The target is a plasmid stabilization protein from Pseudomonadota, or possibly one domain of it: MTSVELGRGAIDDLDRITDFLMAHDADNAVERKDELLDALRVLTYAPEIGRRAGTGTRELVVGRAARGYVVRYRYVPRADVAVVISIRHQRESR

The starting binder is an antibody Fv: VH: EVQLVQSGAEVKKPGASVKVSCKASGYTFTDHHIHWVRQAPGQGLEWIGGIRPASGSAKYRQKFQGRVTMTADTSTSTVYMELSSLRSEDTAVYYCARLNLIESGGFRSIAFDVWGQGTLVTVSS VL: DVQVTQSPSSLSASVGDRVTITCRSSQSIPSSTAEKRLSWYLHKPGKAPQLLIYEASNRASGVPDRFSGSGSGTDFTLTISSLQPEDFATYYCMQLFELPFTFGQGTKVEIK

Here is the predicted structure of the unmutated complex.
Amino acid sequence: MTSVELGRGAIDDLDRITDFLMAHDADNAVERKDELLDALRVLTYAPEIGRRAGTGTRELVVGRAARGYVVRYRYVPRADVAVVISIRHQRESR
Amino acid sequence: EVQLVQSGAEVKKPGASVKVSCKASGYTFTDHHIHWVRQAPGQGLEWIGGIRPASGSAKYRQKFQGRVTMTADTSTSTVYMELSSLRSEDTAVYYCARLNLIESGGFRSIAFDVWGQGTLVTVSS
Amino acid sequence: DVQVTQSPSSLSASVGDRVTITCRSSQSIPSSTAEKRLSWYLHKPGKAPQLLIYEASNRASGVPDRFSGSGSGTDFTLTISSLQPEDFATYYCMQLFELPFTFGQGTKVEIK
């Protein structure tokens, strides 16, 4: 399986998202965080699923609208590793 | 125009090995995964495993671990599946299939959209 | 492992009939991610399997609109609204939510 690793920036982003969820939707915060992490599972067997977003980087869209996130990651084919760089709220669906 | 063309039928004895080829054309070979699925007589479809041609990385169903090897040759756009220590229950039609990344409304989906024609492997005493 | 079980295992139908095939997964396939990794295939003897439906409800290119898929969680259906002579085949659902990928046991649709 492809290894999926969270970089420092992605860990920080996840912490901010968790803090936001706890402040805004505490009753569902754990479930929504788990859904986001579960959505990364596809990278373990289809690391190319994200659209190319630049030299060596890809973006995976998870969810939609108010629950939507964009996961930016780099896939390193030789090592078979997907390194998650950042996670952000989806600003627009286009 | 996207095609997967497999090697011809094989007859093997128990304990032997078989190597089936799957040649891809009509798309960028290293952009998609190739997986293998088999159907034994009177049975349904069974996933065996898949390979990522870009890296040569392969993943196998547990029951085949240690008996199956998948390789890719990017210079010929060909994937190979080798199954060793053959048994009579390995008699089946073996298919290769492309795992495609399908664009759908701002999301990307996965599906096996193109399949090879199948290769019959018969294992008999 | 996620297992998927189809029902019925076979059925007999006439041209023009409405046919419904169900697929039940042993684990809930997440719907909150907007991605339902369940697909349907058609398989005729001597031919390669053919993709019909991906993501539970999206028709593959070139698939007639008499084929439709629906469902979420553990229960998914394939419906053929008006069966045609070329639709007599074996149908398989497949989950692509996690490895190992698994197929249902198949549903054979026969003419009668």
């Amino acid at each position: 399986m492809t290894s999926v690793e969270l970089g420092r920036g992605a860990i920080d982003d996840l912490d901010r998202i968790t803090d936001f969820l706890m402040a805004h939707d505490a009753d569902n915060a754990v479930e929504r965080k788990d859904e986001l992490l579960d959505a990364l599972r596809v990278l373990t067997y289809a690391p190319e699923i994200g659209r190319r977003a630049g030299t060596g980087t890809r973006e995976l869209v998870v969810g939609r609208a108010a629950r939507g996130y964009v996961v930016r990651y780099r896939y390193v084919p030789r090592a078979d590793v997907a390194v998650v760089i950042s996670i952000r709220h989806q600003r627009e669906s286009r | 125009e996207v095609q997967l063309v497999q090697s011809g039928a094989e007859v093997k004895k128990p304990g032997a090995s078989v190597k089936v080829s799957c040649k891809a054309s009509g798309y960028t070979f290293t952009d998609h995964h190739i997986h293998w699925v088999r159907q034994a007589p009177g049975q349904g479809l069974e996933w065996i495993g898949g390979i990522r041609p870009a890296s040569g990385s392969a993943k196998y169903r547990q029951k085949f671990q240690g008996r199956v090897t998948m390789t890719a040759d990017t210079s010929t756009s060909t994937v190979y599946m080798e199954l060793s220590s053959l048994r009579s229950e390995d008699t089946a039609v073996y298919y290769c299939a492309r795992l495609n990344l399908i664009e759908s409304g701002g999301f990307r989906s996965i599906a096996f959209d193109v399949w090879g024609q199948g290769t019959l492997v018969t294992v008999s005493s | 492992d996620v297992q998927v079980t189809q029902s019925p295992s076979s059925l007999s139908a006439s041209v023009g009939d409405r046919v419904t095939i169900t697929c039940r997964s042993s684990q809930s396939i997440p719907s909150s991610t907007a991605e339902k990794r369940l697909s349907w295939y058609l398989h005729k003897p001597g031919k390669a399997p053919q993709l019909l439906i991906y993501e539970a409800s999206n028709r593959a290119s070139g698939v007639p609109d008499r084929f439709s898929g629906s469902g979420s969680g553990t229960d998914f259906t394939l419906t053929i609204s008006s069966l045609q002579p070329e639709d007599f085949a074996t149908y398989y659902c497949m989950q692509l939510f996690e490895l190992p990928f698994t197929f249902g046991q198949g549903t054979k649709v026969e003419i009668k």

The site centers on target Tyr45, Glu48 and Ile49, with Arg41, Arg51 and Asp80 offering charged partners around them. Binder residues are labeled VH or VL and numbered sequentially along each chain; unlabeled residues belong to the target. All structures and outcomes come from computation, not from experiment. Each mutant is built on and compared with the best design so far, called the reference.

Bearing the VH Phe107 to Gln substitution, the binder is predicted to bind more strongly. The CDR-H3 phenylalanine lies against Val61, Gly63 and Arg64, whereas glutamine only grazes Arg51 and Val61, and VH Arg108 loses a hydrogen bond to the Ile49 backbone. These contacts do not explain the gain. The mutant becomes the reference.

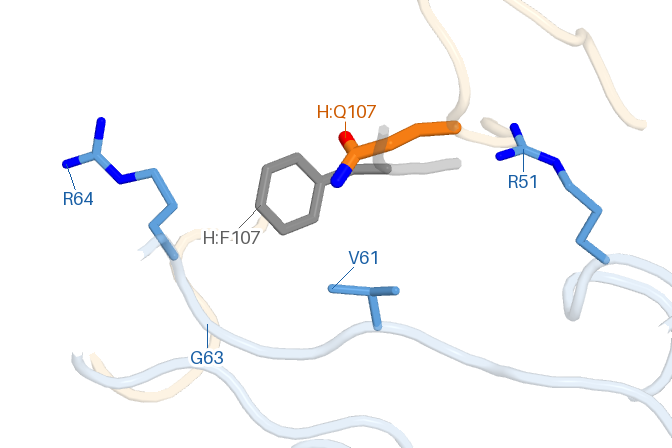
VH Phe107 (gray) to Gln (orange), with target Arg51, Val61, Gly63 and Arg64 in blue. The close-ups each come from a single predicted structure, whose polar contacts are dashed; the discussion ignores those that don't recur across predictions.

Due to VH Arg108 to Tyr together with VL Thr33 to Glu, the modeled interaction is undermined. Tyrosine rests on Ile49 and Arg51 but lacks arginine's hydrogen bond to the Glu48 backbone, while the CDR-L1 glutamate settles against Ala39. Either substitution could be responsible, and neither is kept.

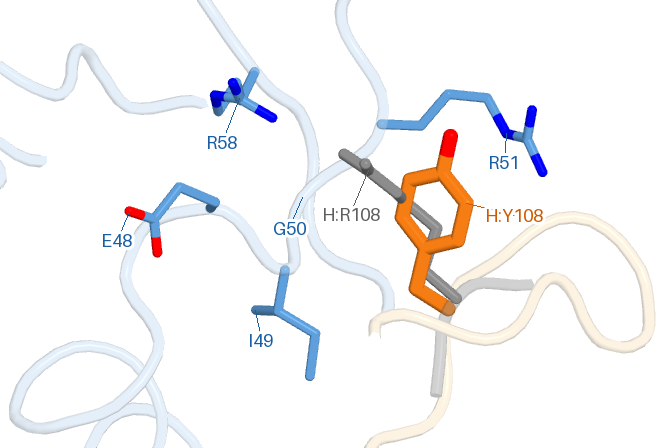
VH Arg108 to Tyr, with target Glu48, Ile49, Arg51 and Arg58.

Carrying VH Ser57 to Lys, the binder roughly matches the reference in predicted binding. The CDR-H2 serine hydrogen bonds to Asp80; lysine still touches that residue but bonds to the Ala79 backbone, with no salt bridge. This looks like an even trade, and the reference stands.

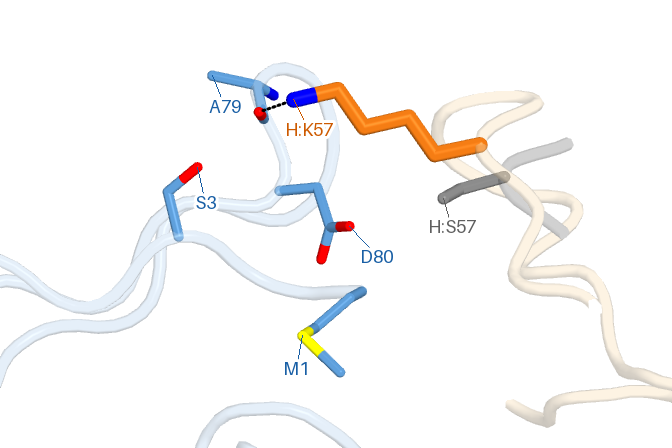
VH Ser57 to Lys, with target Ala79 and Asp80.

Under VH Leu101 to Val and VH Gln107 to Thr, predicted binding is better. The shorter valine preserves contact with Glu48 and Ile49, and threonine only brushes Arg51. VH Arg108 regains its Ile49 backbone bond and reaches Gly50, while VH Ala54 meets Pro77. Smaller side chains may let CDR-H3 seat more closely, though their contributions cannot be separated. Both enter the reference.

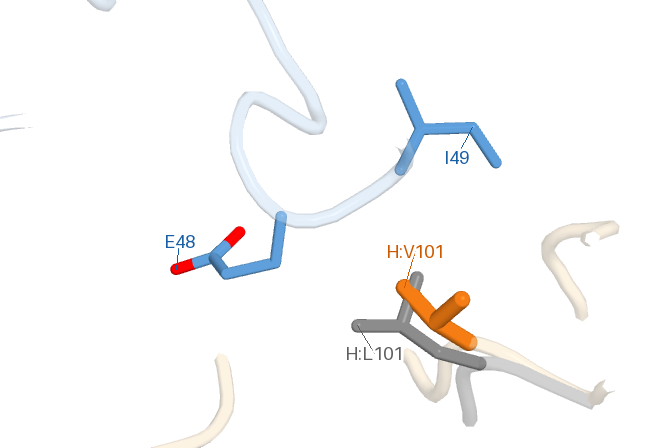
VH Leu101 to Val, with target Glu48 and Ile49.

Bearing VL Glu98 to Tyr, the binder is expected to bind far less strongly. The CDR-L3 glutamate forms a salt bridge with Arg41. Tyrosine lies against the same arginine but cannot balance its charge, which probably accounts for much of the loss. Glutamate stays.

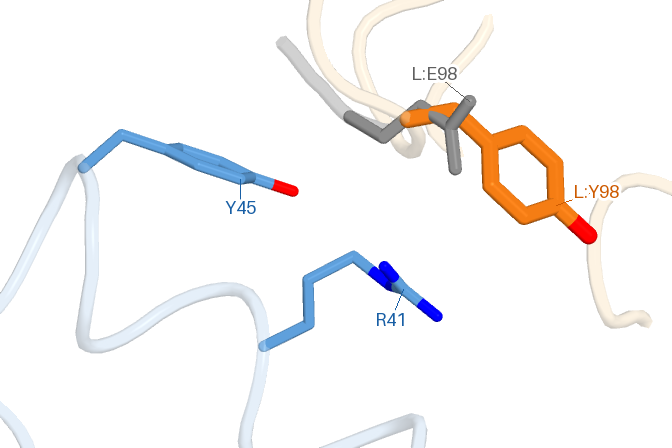
VL Glu98 to Tyr, with target Arg41 and Tyr45.

With VL Ser32 to Gly, the computed interaction is essentially undisturbed. The CDR-L1 serine skims Glu35, Gly63 and Arg64, while glycine makes a backbone-to-backbone hydrogen bond with Arg64. Greater loop flexibility may offset that bond. The reference is unchanged.

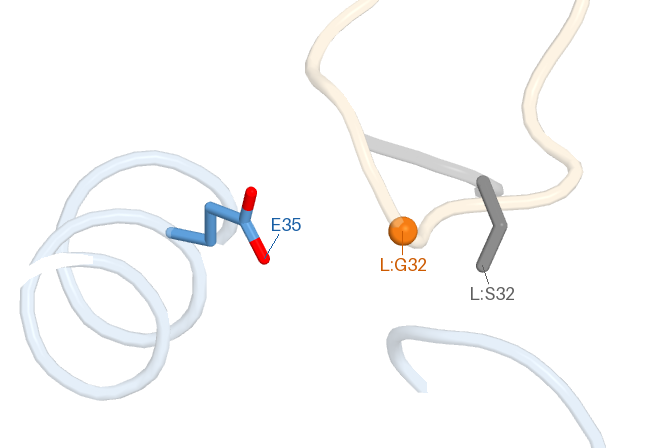
VL Ser32 to Gly near target Glu35, with the old binder overlaid on the new pose.

The mutant carrying VH Ala54 to Ser underperforms the reference in predicted binding. The alanine methyl group in CDR-H2 sits against Pro77, whereas serine finds no lasting contact, and the backbone bond from VH Gly106 to Arg51 also disappears. A hydroxyl seems less suited to the nonpolar proline ring, and alanine is retained.

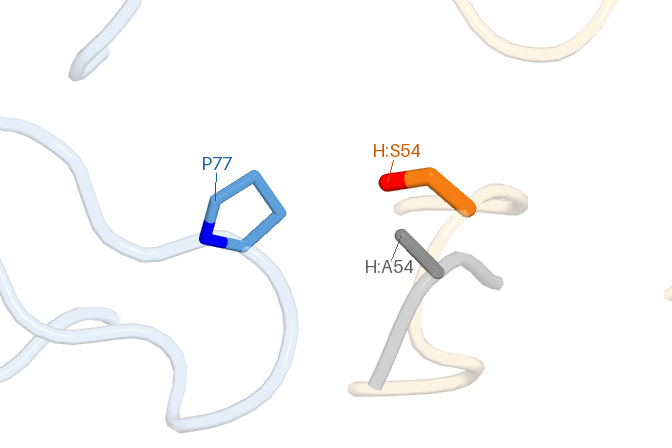
VH Ala54 to Ser, with target Pro77.

Under VL Thr33 to Glu alone, modeled binding is worse. Threonine lightly touches Ala39, Val62 and Gly63; glutamate presses on Ala39 without gaining a charged partner. VH contacts with Pro77, Asp80 and Arg51 are lost, suggesting that the larger side chain shifts the whole binder. It is not carried forward.

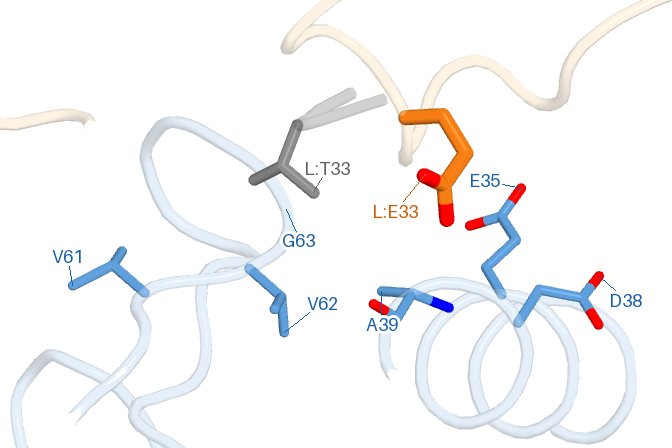
VL Thr33 to Glu, with target Asp38, Ala39, Val62 and Gly63.

Bearing VH Ser55 to Arg, the binder is predicted to bind much less strongly. Serine sits at the fringe of Pro77, Arg78 and Asp80. Arginine contacts Pro77 and bonds to its backbone, but VH Ala54, VH Ser57 and VH Val101 each lose a packing contact. Its bulk probably displaces them, and serine remains.

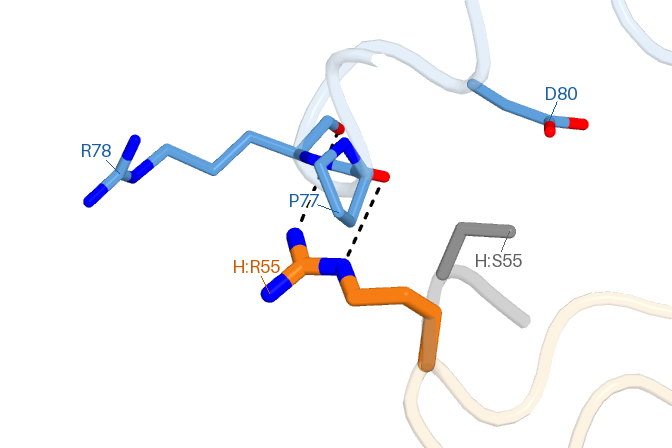
VH Ser55 to Arg, with target Pro77, Arg78 and Asp80.

Due to VH Ile110 to Leu, the computed interaction is weakened. Both side chains cover Tyr45 and Ala46 from CDR-H3, and leucine adds Ile49, yet CDR-H2 loses packing against Pro77 and Asp80. The different branching may alter the fit of the neighboring loop. Isoleucine is kept.

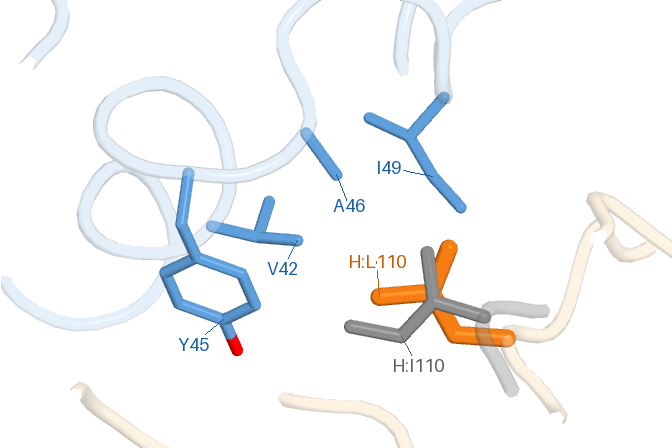
VH Ile110 to Leu, with target Tyr45, Ala46 and Ile49.

Carrying VL Ile29 to Arg, the binder outperforms the reference in predicted binding. The CDR-L1 isoleucine has no stable target contact, but arginine forms a salt bridge with Asp38, which also gains a hydrogen bond from VL Ser31. These gains apparently outweigh the nearby positive charge of Arg41 and a lost bond between VH His33 and the Tyr45 backbone. This mutant becomes the reference.

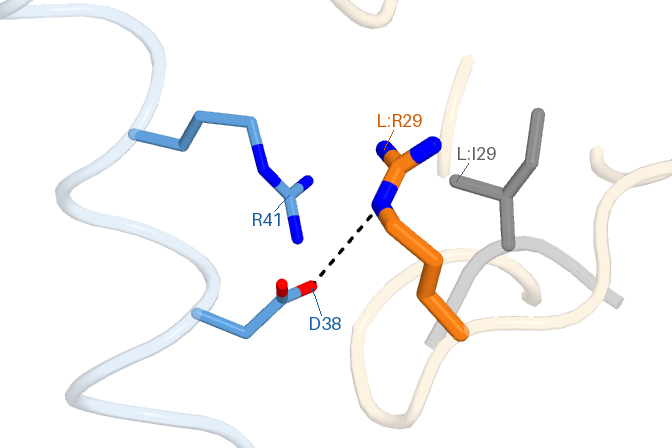
VL Ile29 to Arg, with target Asp38 and Arg41.

Under VH Ser109 to Ile, predicted binding is far worse. Serine scarcely reaches Ile49, and isoleucine holds no contact, so the effect is probably indirect, perhaps through the shape of CDR-H3. VH His33 and VH Arg52 rearrange their contacts, and VH Ala54 leaves Pro77. The substitution is dropped.

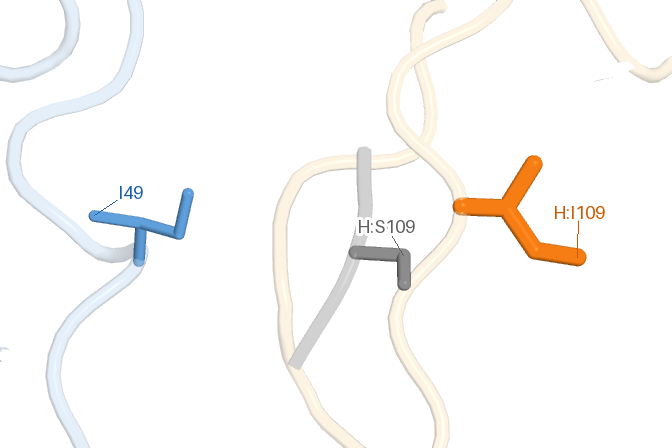
VH Ser109 to Ile, with target Ile49.

Bearing VH Arg108 to Glu and VH Ala111 to Phe, the binder is expected to bind far more weakly. Arginine bonds to the Glu48 and Ile49 backbones, while alanine makes no consistent contact. The mutant cannot be placed reliably on the target, so its contacts are unknown. Charge reversal near Glu48, added bulk in CDR-H3, or both could be the cause. Neither is adopted.

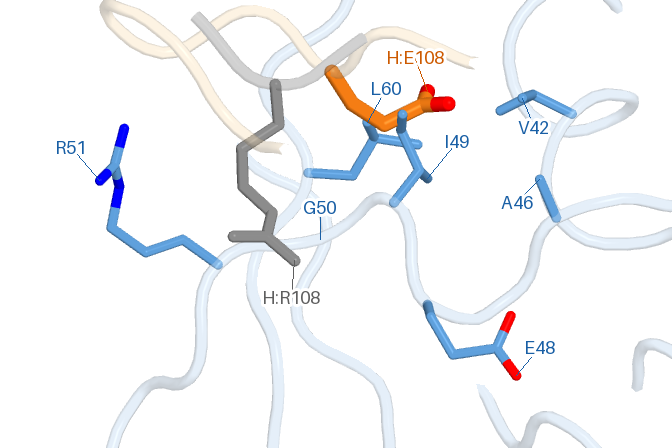
VH Arg108 to Glu near target Glu48, Ile49 and Arg51, with the mutant overlaid on the earlier design's pose.

With VL Thr33 to Ser and VL Arg37 to Leu, the modeled interaction is about as strong as before. Threonine has no persistent contact in this reference, whereas serine bonds to the Ala39 backbone and touches Val42. Leucine, however, engages Val42 less than arginine does, and the salt bridge from VL Arg29 to Asp38 is lost. Gains and losses appear to cancel, and the reference stands.

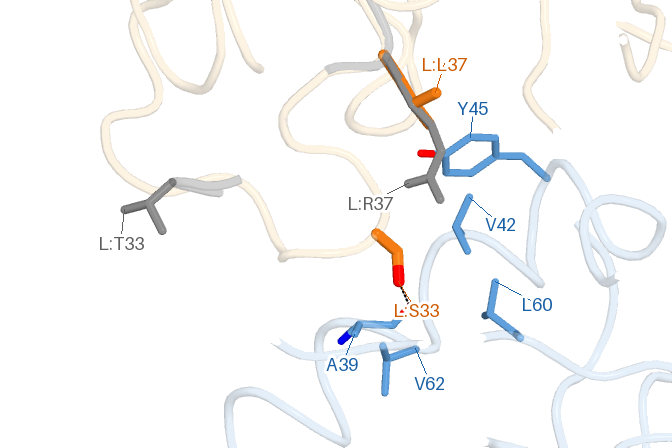
VL Thr33 to Ser and VL Arg37 to Leu near target Ala39, Val42 and Tyr45, with the old binder overlaid on the new pose.

The mutant carrying VH Glu103 to Asp approximately matches the reference in predicted binding. The CDR-H3 glutamate forms a salt bridge with Arg51 that the shorter aspartate does not maintain, suggesting that this bridge contributes little. Glutamate is retained.

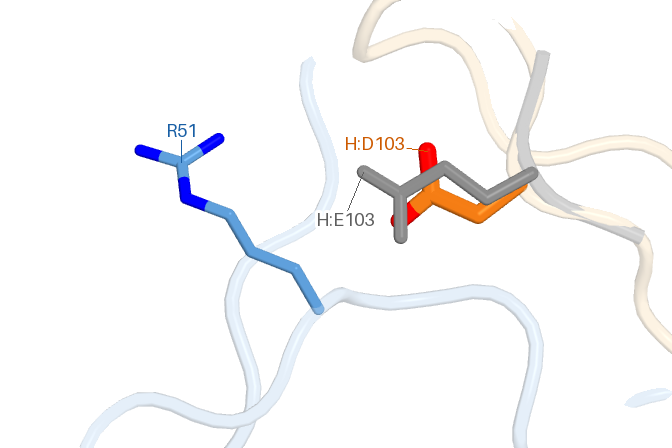
VH Glu103 to Asp, with target Arg51.

The best design overall combines VH Leu101 to Val, VH Phe107 to Thr and VL Ile29 to Arg. Its interface is modeled with confidence, and it is predicted to bind far more strongly than the starting binder.

Its sequence is: VH: EVQLVQSGAEVKKPGASVKVSCKASGYTFTDHHIHWVRQAPGQGLEWIGGIRPASGSAKYRQKFQGRVTMTADTSTSTVYMELSSLRSEDTAVYYCARLNVIESGGTRSIAFDVWGQGTLVTVSS VL: DVQVTQSPSSLSASVGDRVTITCRSSQSRPSSTAEKRLSWYLHKPGKAPQLLIYEASNRASGVPDRFSGSGSGTDFTLTISSLQPEDFATYYCMQLFELPFTFGQGTKVEIK

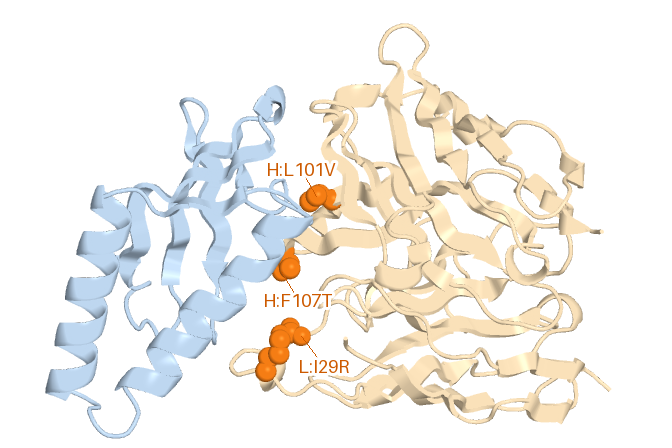
The final complex, with the target pale blue, the binder pale orange and the side chains that differ from the start as orange spheres.

Against this target, the predictions favor a binder that surrounds Tyr45 with nonpolar side chains, here VH Ile110, VL Leu99 and VL Phe101, and with backbone hydrogen bonds from VL Leu96 and VL Phe97. They favor complementary charges along the target helix: glutamate at VL 98 for Arg41 and arginine at VL 29 for Asp38. The bridge to Arg51 seems more dispensable. In CDR-H3, the preferred combination is compact residues at VH 101 and VH 107, serine at VH 109, and an arginine at VH 108 that bonds to the target backbone, although that arginine is only ever replaced alongside another substitution. Facing Pro77, small residues fare best, namely alanine at VH 54 and serine at VH 55.

The predictions disfavor bulk at VH 55 or VH 109, leucine at VH 110, glutamate at VL 33 and loss of the acid at VL 98. A new local contact is best judged together with what it costs elsewhere in the interface.